# Antibody Fv variants against an Activator of Hsp90 ATPase 1 family protein

Target sequence: MAQEPVFQYTHVEAGLVENVVLRPTESSETYPSGWKYTLHLGTLEDLTLVRFDNAHEDTKGHEHHTAAGDVDDVTFPGMEELLVDFWASADEYWEAVGGDPPRPY

Starting Fv: VH: EVQLVQSGAEVKKPGESLKISCKGSGYDFTSSFIGWVRQMPGKGLEWMGYILPGSSRTRYSEKFKVQVTISADKSISTAYLQWSSLKASDTAMYYCARQTGPLSDIPAYDVWGQGTLVTVSS VL: DIVMTQTPLSLSVTPGQPASISCRSSQSVTHEVWGKGLHWYLQKPGQSPQLLIYEASNRFSGVPDRFSGSGSGTDFTLKISRVEAEDVGVYYCMQNLRSPHTFGQGTKVEIK

Predicted starting complex, target first:
Amino acid sequence: MAQEPVFQYTHVEAGLVENVVLRPTESSETYPSGWKYTLHLGTLEDLTLVRFDNAHEDTKGHEHHTAAGDVDDVTFPGMEELLVDFWASADEYWEAVGGDPPRPY
Amino acid sequence: EVQLVQSGAEVKKPGESLKISCKGSGYDFTSSFIGWVRQMPGKGLEWMGYILPGSSRTRYSEKFKVQVTISADKSISTAYLQWSSLKASDTAMYYCARQTGPLSDIPAYDVWGQGTLVTVSS
Amino acid sequence: DIVMTQTPLSLSVTPGQPASISCRSSQSVTHEVWGKGLHWYLQKPGQSPQLLIYEASNRFSGVPDRFSGSGSGTDFTLKISRVEAEDVGVYYCMQNLRSPHTFGQGTKVEIK
């Protein structure tokens, strides 16, 4: 079983869903970064707009999914920096729909 | 000891450019945010924006977004605030401050520079 | 923008007496994930601001226990149980839950 997340939320507004889950992990071979994470912005109709995840870090690394359907392998900058990068990318969509999620960063 | 050391006071004329600096030491410069705060003479504190030096990601207060540029050079642990064309209304004290990231125990501006006084007069 | 409103804007206190400063935000600065995005700073005459209280109630390292903070949601209070001469300056509340980060107007504390 995966460990309980140290950070998890869902924010739904104006047709968009922002979902963030961070789990520390002891499985360094499966998750060399020490984290299992999903950072997701999509629509209520299940269209992905921005996503970062490492579900298969040991074989696929750190994946970045775009609205165009691209899947890129990205360098992991650290969990805090990745969170801030995700939020910056998501803000472009939030501004377009007039949403106002809490943003301390 | 964690420190932020800012560049010295500036006296400038309207229309001149300026770049002031904030050098961090005693911590991993790339893992924390550097924010900039303006204090006009006799007034309170105004947040201008921040940078995460590791990625160069920035966020600005809308009020300042087109007036200044925030940047960093992580190789020398230094953040910058710059104007392309100063106005007399830019006369103020400018502080840099460190904010730790979203997963830290103290998510607040905990270390401040000494301030840089910028005077713009014709 | 979240507006932070401090009261009073000025206090004149006899040494050894208590002081209380109120900070009210135009929107909640308390969040189930981010906690209390409300912090208190002191700017002594001629100095940079310094962190006193973070997340509404936690004293920063080196801050005397005569300083205490409380509150949640939109209403927060800073208390100084016995004001000393070194406590003179301007006190600011500040929120960092939403961009832009915003400060209160400041409360000037003087010794009479």

The site on this Activator of Hsp90 ATPase 1 family protein combines a helical stretch (M79 to A88), strand residues F7, Y9, L22 and W35, and a proline-rich tail (D100 to Y105). Binder residues are marked VH or VL, and unmarked residues are the target's. Numbering is sequential along each chain. All structures and binding outcomes here are computer predictions, not measurements. Each mutant is compared with the baseline, the best design up to that point.

1. VH S55→G + VH T100→I + VH L103→K. The serine grazes E81 and D85, the threonine's backbone hydrogen-bonds to Y105, and the leucine sits among L22, W35, M79, E80 and L83. The result is a large predicted loss. No reliable complex emerges, plausibly because lysine brings a charge into a mostly hydrophobic pocket, though the mutations are not separated.

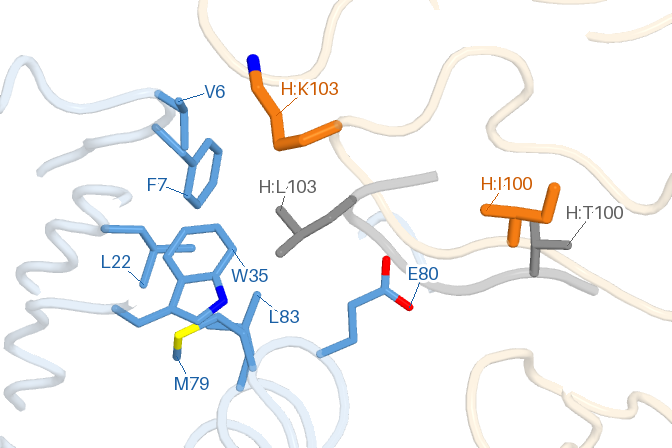
VH L103→K and VH T100→I, old side chains gray and new ones orange, with target residues including L22, W35 and M79 in blue. Only one of the repeated predictions is pictured each time, with dashes for its possible hydrogen bonds; the text goes by what most predictions agree on, which may be fewer bonds.

2. VH T100→L + VH G101→L + VH L103→H. The backbone of these CDR-H3 residues bonds to E80 and Y105, while the original leucine fills the pocket. A large predicted loss follows, and the binding mode is uncertain. Polar histidine may suit the pocket poorly, or replacing glycine may distort the loop.

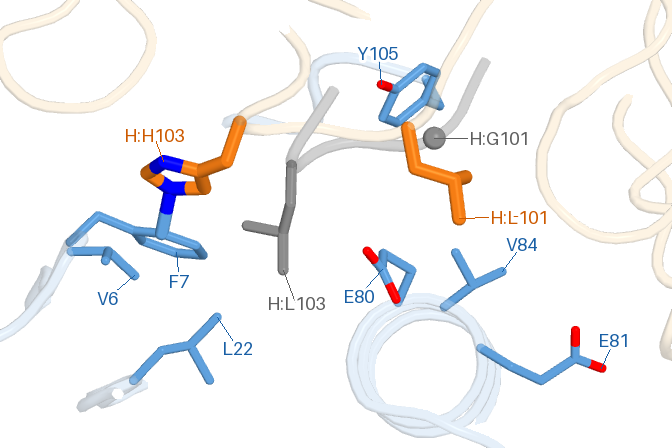
VH L103→H and VH G101→L with target L22, E80, V84 and Y105.

3. VH G54→D + VL V29→L + VL V33→Y. The glycine brushes E81, VL V29 has no lasting contact, and VL V33 rests against F7 and Y9. Predicted binding is essentially unchanged, and the baseline stays. The tyrosine keeps only F7, the aspartate lies near the like-charged E81, and VH Y50 stops packing against Y105. These shifts may be minor or may offset one another.

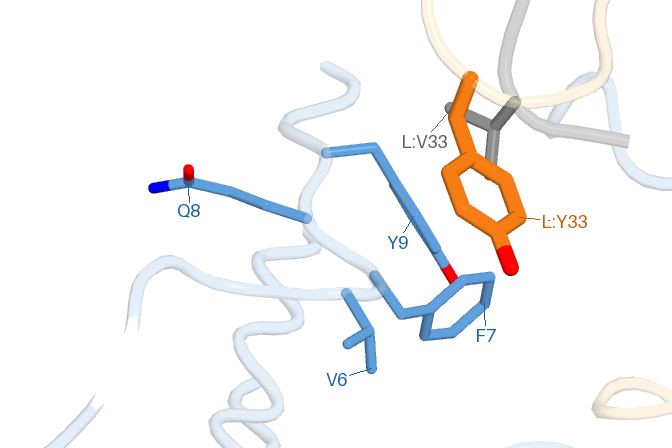
VL V33→Y with target V6, F7, Q8 and Y9.

4. VL V33→L. This lengthens the CDR-L1 side chain touching F7 and Y9. It gives a predicted loss, with no dependable structure to explain why. Size alone is an unlikely cause, since the previous mutant accommodates tyrosine.

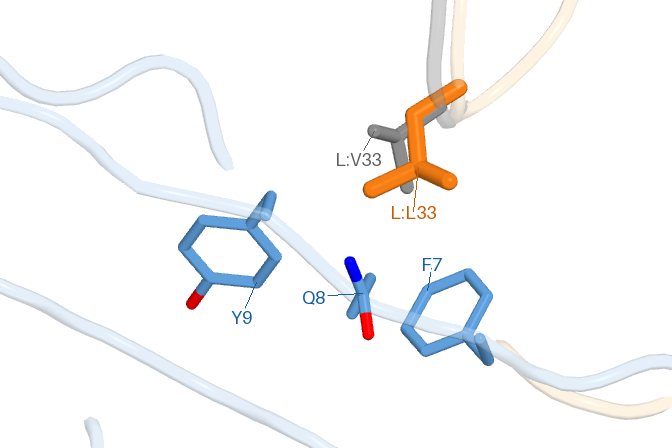
VL V33→L with target F7, Q8 and Y9.

5. VH Y50→N. This CDR-H2 tyrosine lies against Y105 and hydrogen-bonds to its backbone. The mutant shows a predicted gain and becomes the baseline. Asparagine makes no persistent target contact, so its own contacts do not explain the gain. A smaller residue may give the target's tail more room to settle.

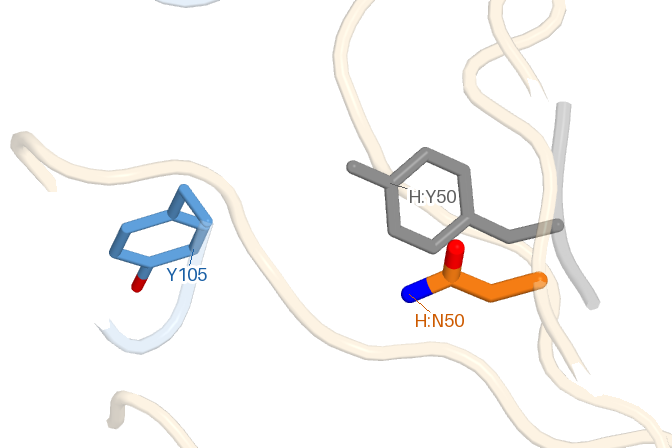
VH Y50→N with target Y105.

6. VH R57→Y + VH Q99→Y + VL R98→G. VH R57 touches A88, pairs with D91 and bonds to the Y105 backbone, near the like-charged R103. The glutamine skims P104 and Y105, and VL R98 holds D100 and P102. Together the mutations bring a predicted loss. Both tyrosines engage Y105, but the salt bridges to D91 and D100 disappear, which may outweigh the added packing.

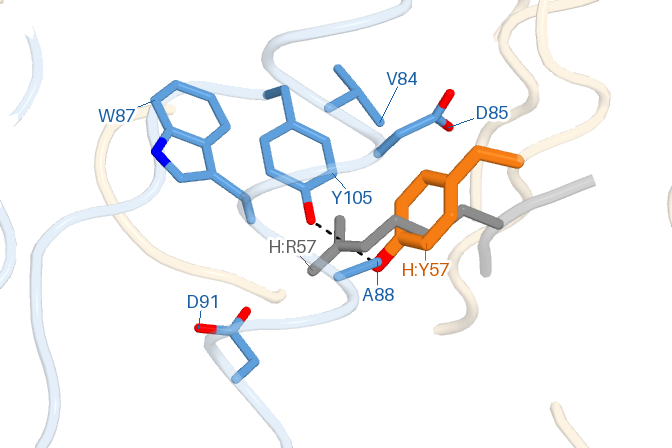
VH R57→Y with target V84, A88, D91 and Y105.

7. VH F33→L + VH P102→F + VL H101→R. The phenylalanine spans V84 and Y105, the proline nestles among E80, L83, W87 and Y105, and the histidine bonds to the P104 backbone. The outcome is a predicted loss. VH F102 additionally reaches V84 and P104, and VL R101 bonds to the tail's backbone, but VH L33 misses V84 and VL W34 leaves F7. The added bulk may displace useful packing.

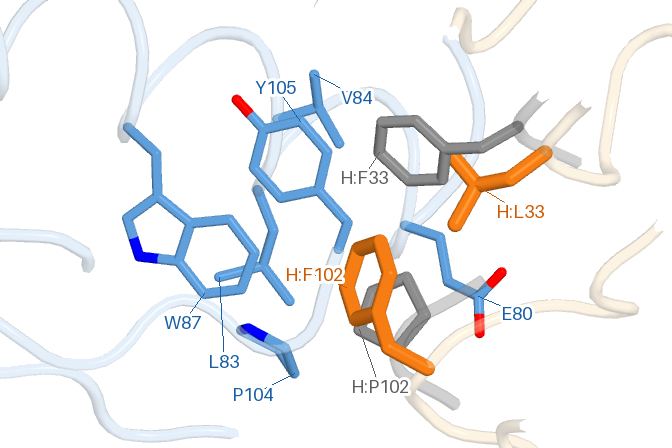
VH P102→F and VH F33→L with target E80, V84, W87 and Y105.

8. VL L97→F. This CDR-L3 leucine touches P102 and shares a backbone-to-backbone hydrogen bond with R103. The swap produces a predicted loss. Phenylalanine retains P102 but not the bond, while VL W34 loses its bond to P102 and VH L103 leaves L83. The ring probably pushes the backbones out of alignment.

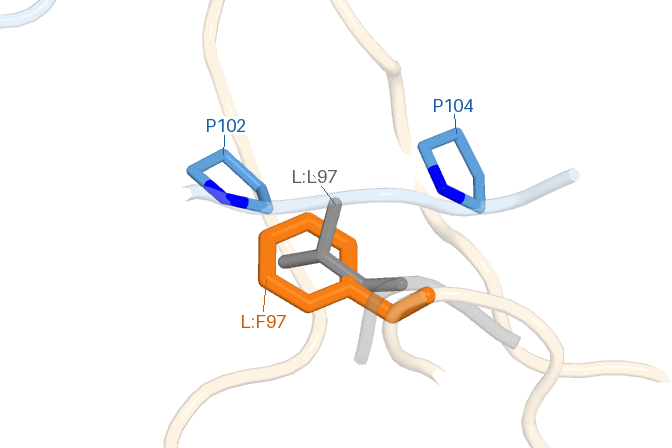
VL L97→F with target P102 and P104.

9. VH Q99→L + VH L103→I + VL W34→V. The glutamine lightly touches the tail, and the leucine occupies the pocket. The tryptophan contacts F7, Y9, W87 and P102 through Y105. The predicted loss is large, and the Fv cannot be placed with confidence. Valine is probably too small to link strand, helix and tail, although isoleucine's different branching may also hurt.

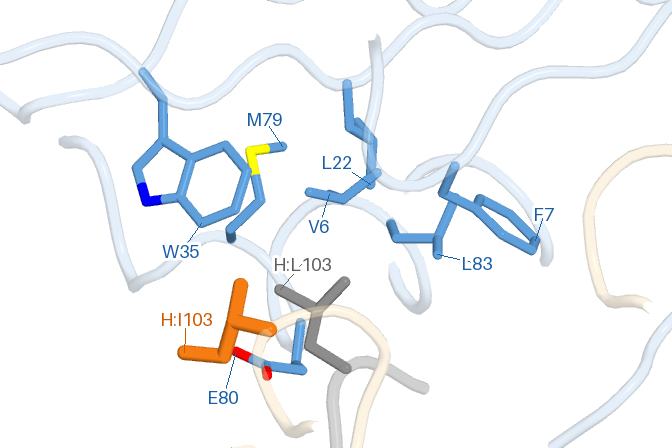
VH L103→I with target L22, W35, M79 and L83.

10. VL G37→Q. This CDR-L1 glycine has no regular contact with the target. A predicted gain results, and the mutation is carried forward. Glutamine reaches P104, apparently filling space beside the tail to an extent that outweighs VL V33 slipping off F7.

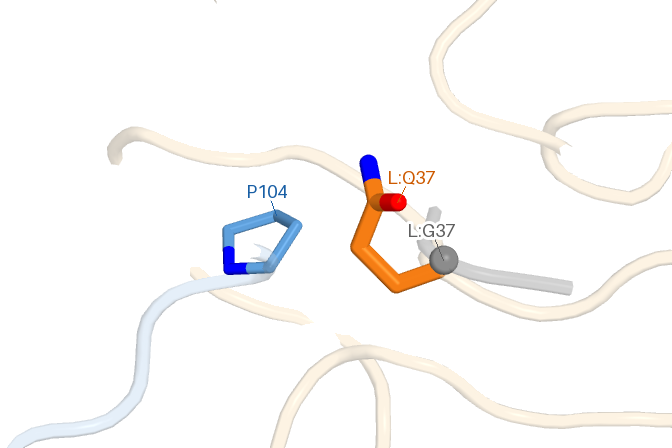
VL G37→Q with target P104.

11. VH F33→L + VH P102→L + VL N96→D. Both VH residues lie against the helix and Y105, while the asparagine just reaches R103 and P104. This mutant suffers a large predicted loss and has no trustworthy bound structure. Disturbed packing around Y105 and a new charge at the interface are both possible causes.

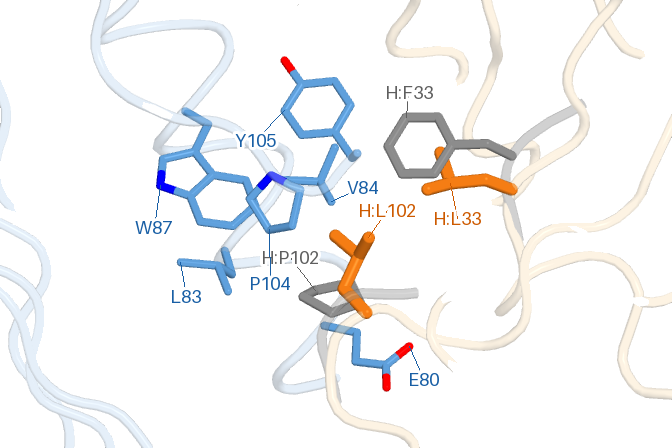
VH P102→L and VH F33→L with target L83, V84, W87 and Y105.

12. VH L52→F + VH T100→P + VL H31→D. The leucine touches V84, the threonine's backbone bonds to Y105, and the histidine meets P102. The combination yields a predicted gain, and all three join the baseline. VH F52 covers E80, E81 and V84, VH P100 only grazes Y105, and VL D31 keeps P102. VH Q99 also gains a bond to the P104 backbone, and VL V33 regains F7. Broader helix coverage or a stiffer CDR-H3 could be responsible, despite lost backbone bonds to Y105.

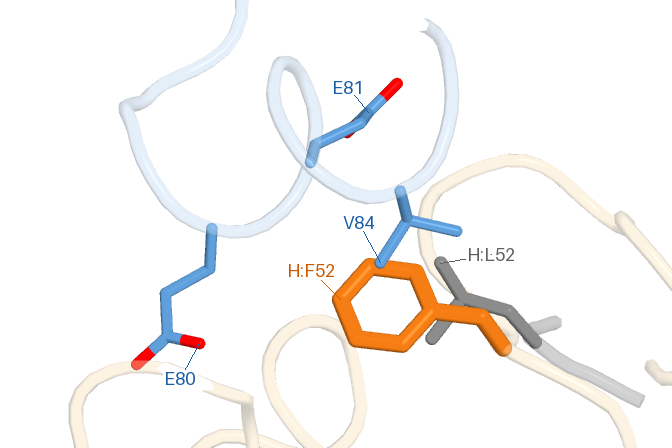
VH L52→F with target E80, E81 and V84.

13. VH F33→L. The ring spanning V84 and Y105 is now the only side chain replaced. There is a predicted loss. Leucine holds Y105 alone, and VL D31 and VL W34 give up contacts with P102, suggesting that the ring helps seat the whole Fv.

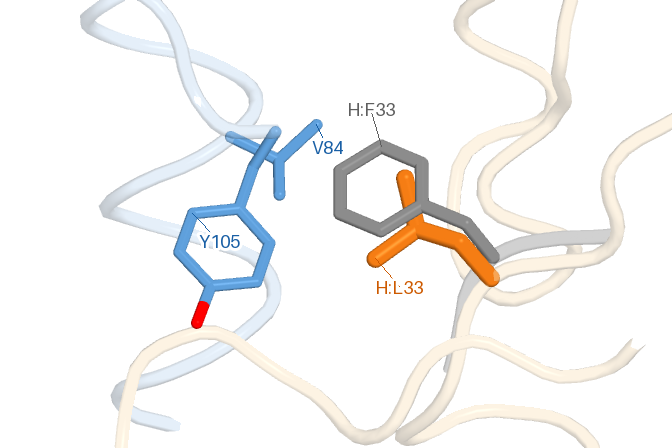
VH F33→L with target V84 and Y105.

14. VH F52→L + VL Q37→G + VL N96→D. The phenylalanine covers E80, E81 and V84, the glutamine meets P104, and the asparagine skirts R103 and P104. The predicted loss is large. Leucine drops E80 and glycine drops P104, as expected on restoring the smaller starting residues. The aspartate barely reaches P104 and may contribute, since both mutants carrying it fare badly.

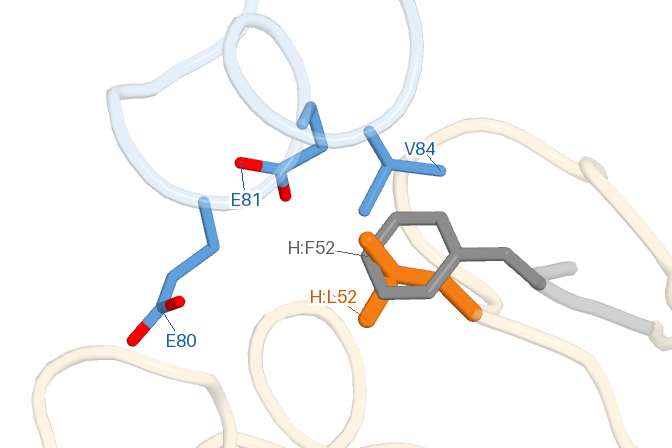
VH F52→L with target E80, E81 and V84.

15. VH P102→V + VH L103→Y + VL R98→V. The proline contacts the helix and Y105, the leucine meets W35, M79, E80 and L83, and the arginine forms a salt bridge with D100. A predicted loss follows. VH V102 preserves the proline's partners, but the tyrosine misses L83 and VL V98 merely touches D100. Poorer pocket fit or the missing charge pair could account for it.

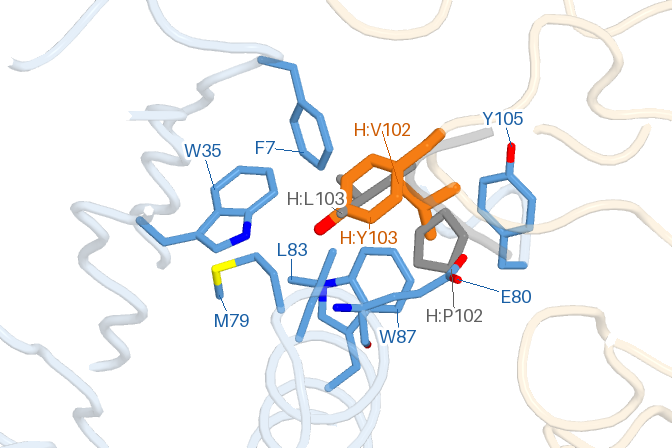
VH P102→V and VH L103→Y with target W35, M79, E80 and W87.

16. VH R57→K + VH L103→Y + VL R98→Y. VH R57 now lies along V84 and A88, the leucine is in its pocket, and VL R98 pairs with D100. The mutant registers a predicted loss. Lysine adds D85, VH Y103 adds L22, and VL Y98 lies across D100 to P102. Wider contact may fail to repay the lost salt bridge and hydrogen bond to D100, though that mutation is not isolated.

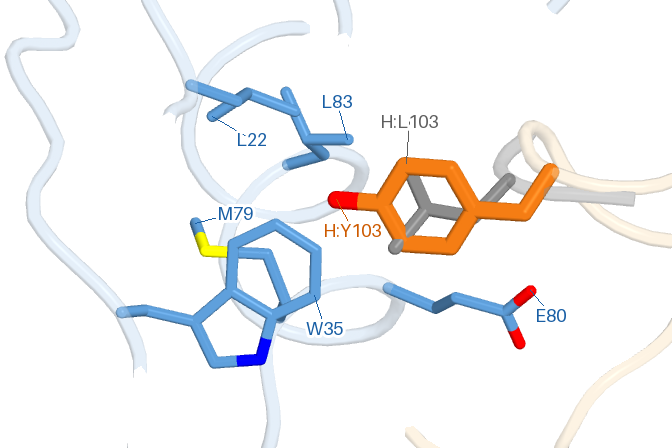
VH L103→Y with target L22, W35, M79, E80 and L83.

17. VH F33→M. A flexible side chain replaces the ring between V84 and Y105. The result is a predicted loss. Like leucine, methionine keeps only Y105, and the same VL contacts fall away, so hydrophobicity without the ring's shape seems insufficient.

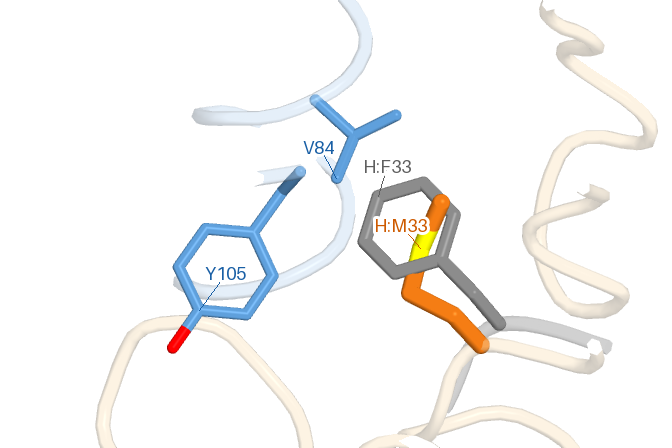
VH F33→M with target V84 and Y105.

The best design is mutant 12, a large predicted gain over the start with a confidently modelled interface. It carries VH Y50→N + VH L52→F + VH T100→P + VL H31→D + VL G37→Q.

Final Fv: VH: EVQLVQSGAEVKKPGESLKISCKGSGYDFTSSFIGWVRQMPGKGLEWMGNIFPGSSRTRYSEKFKVQVTISADKSISTAYLQWSSLKASDTAMYYCARQPGPLSDIPAYDVWGQGTLVTVSS VL: DIVMTQTPLSLSVTPGQPASISCRSSQSVTDEVWGKQLHWYLQKPGQSPQLLIYEASNRFSGVPDRFSGSGSGTDFTLKISRVEAEDVGVYYCMQNLRSPHTFGQGTKVEIK

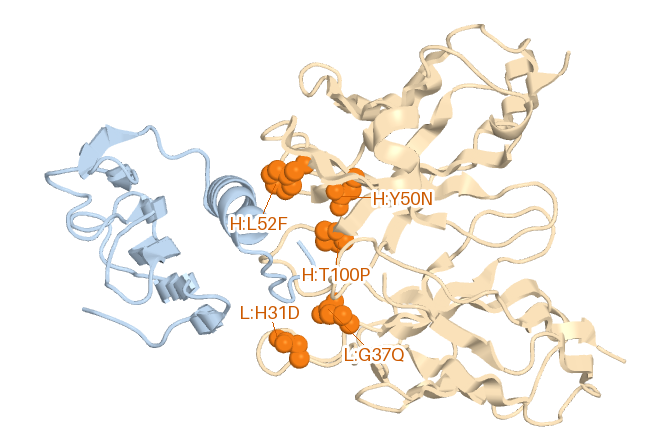
The final complex, target pale blue and binder pale orange, with side chains that differ from the start as orange spheres.

The predictions favor a binder that grips the helix and tail together. Single mutations support phenylalanine at VH 33 across V84 and Y105, asparagine over tyrosine at VH 50, glutamine at VL 37 against P104, leucine at VL 97 with its backbone bond to R103, and valine over leucine at VL 33.

Combined mutations point less firmly to leucine at VH 103 in the hydrophobic pocket, proline at VH 102 beside W87, phenylalanine at VH 52 on the helix, tryptophan at VL 34 between strand and tail, and arginine at VL 98 opposite D100. They argue against polar residues in the pocket, aspartate at VL 96, and extra bulk that costs existing hydrogen bonds or salt bridges.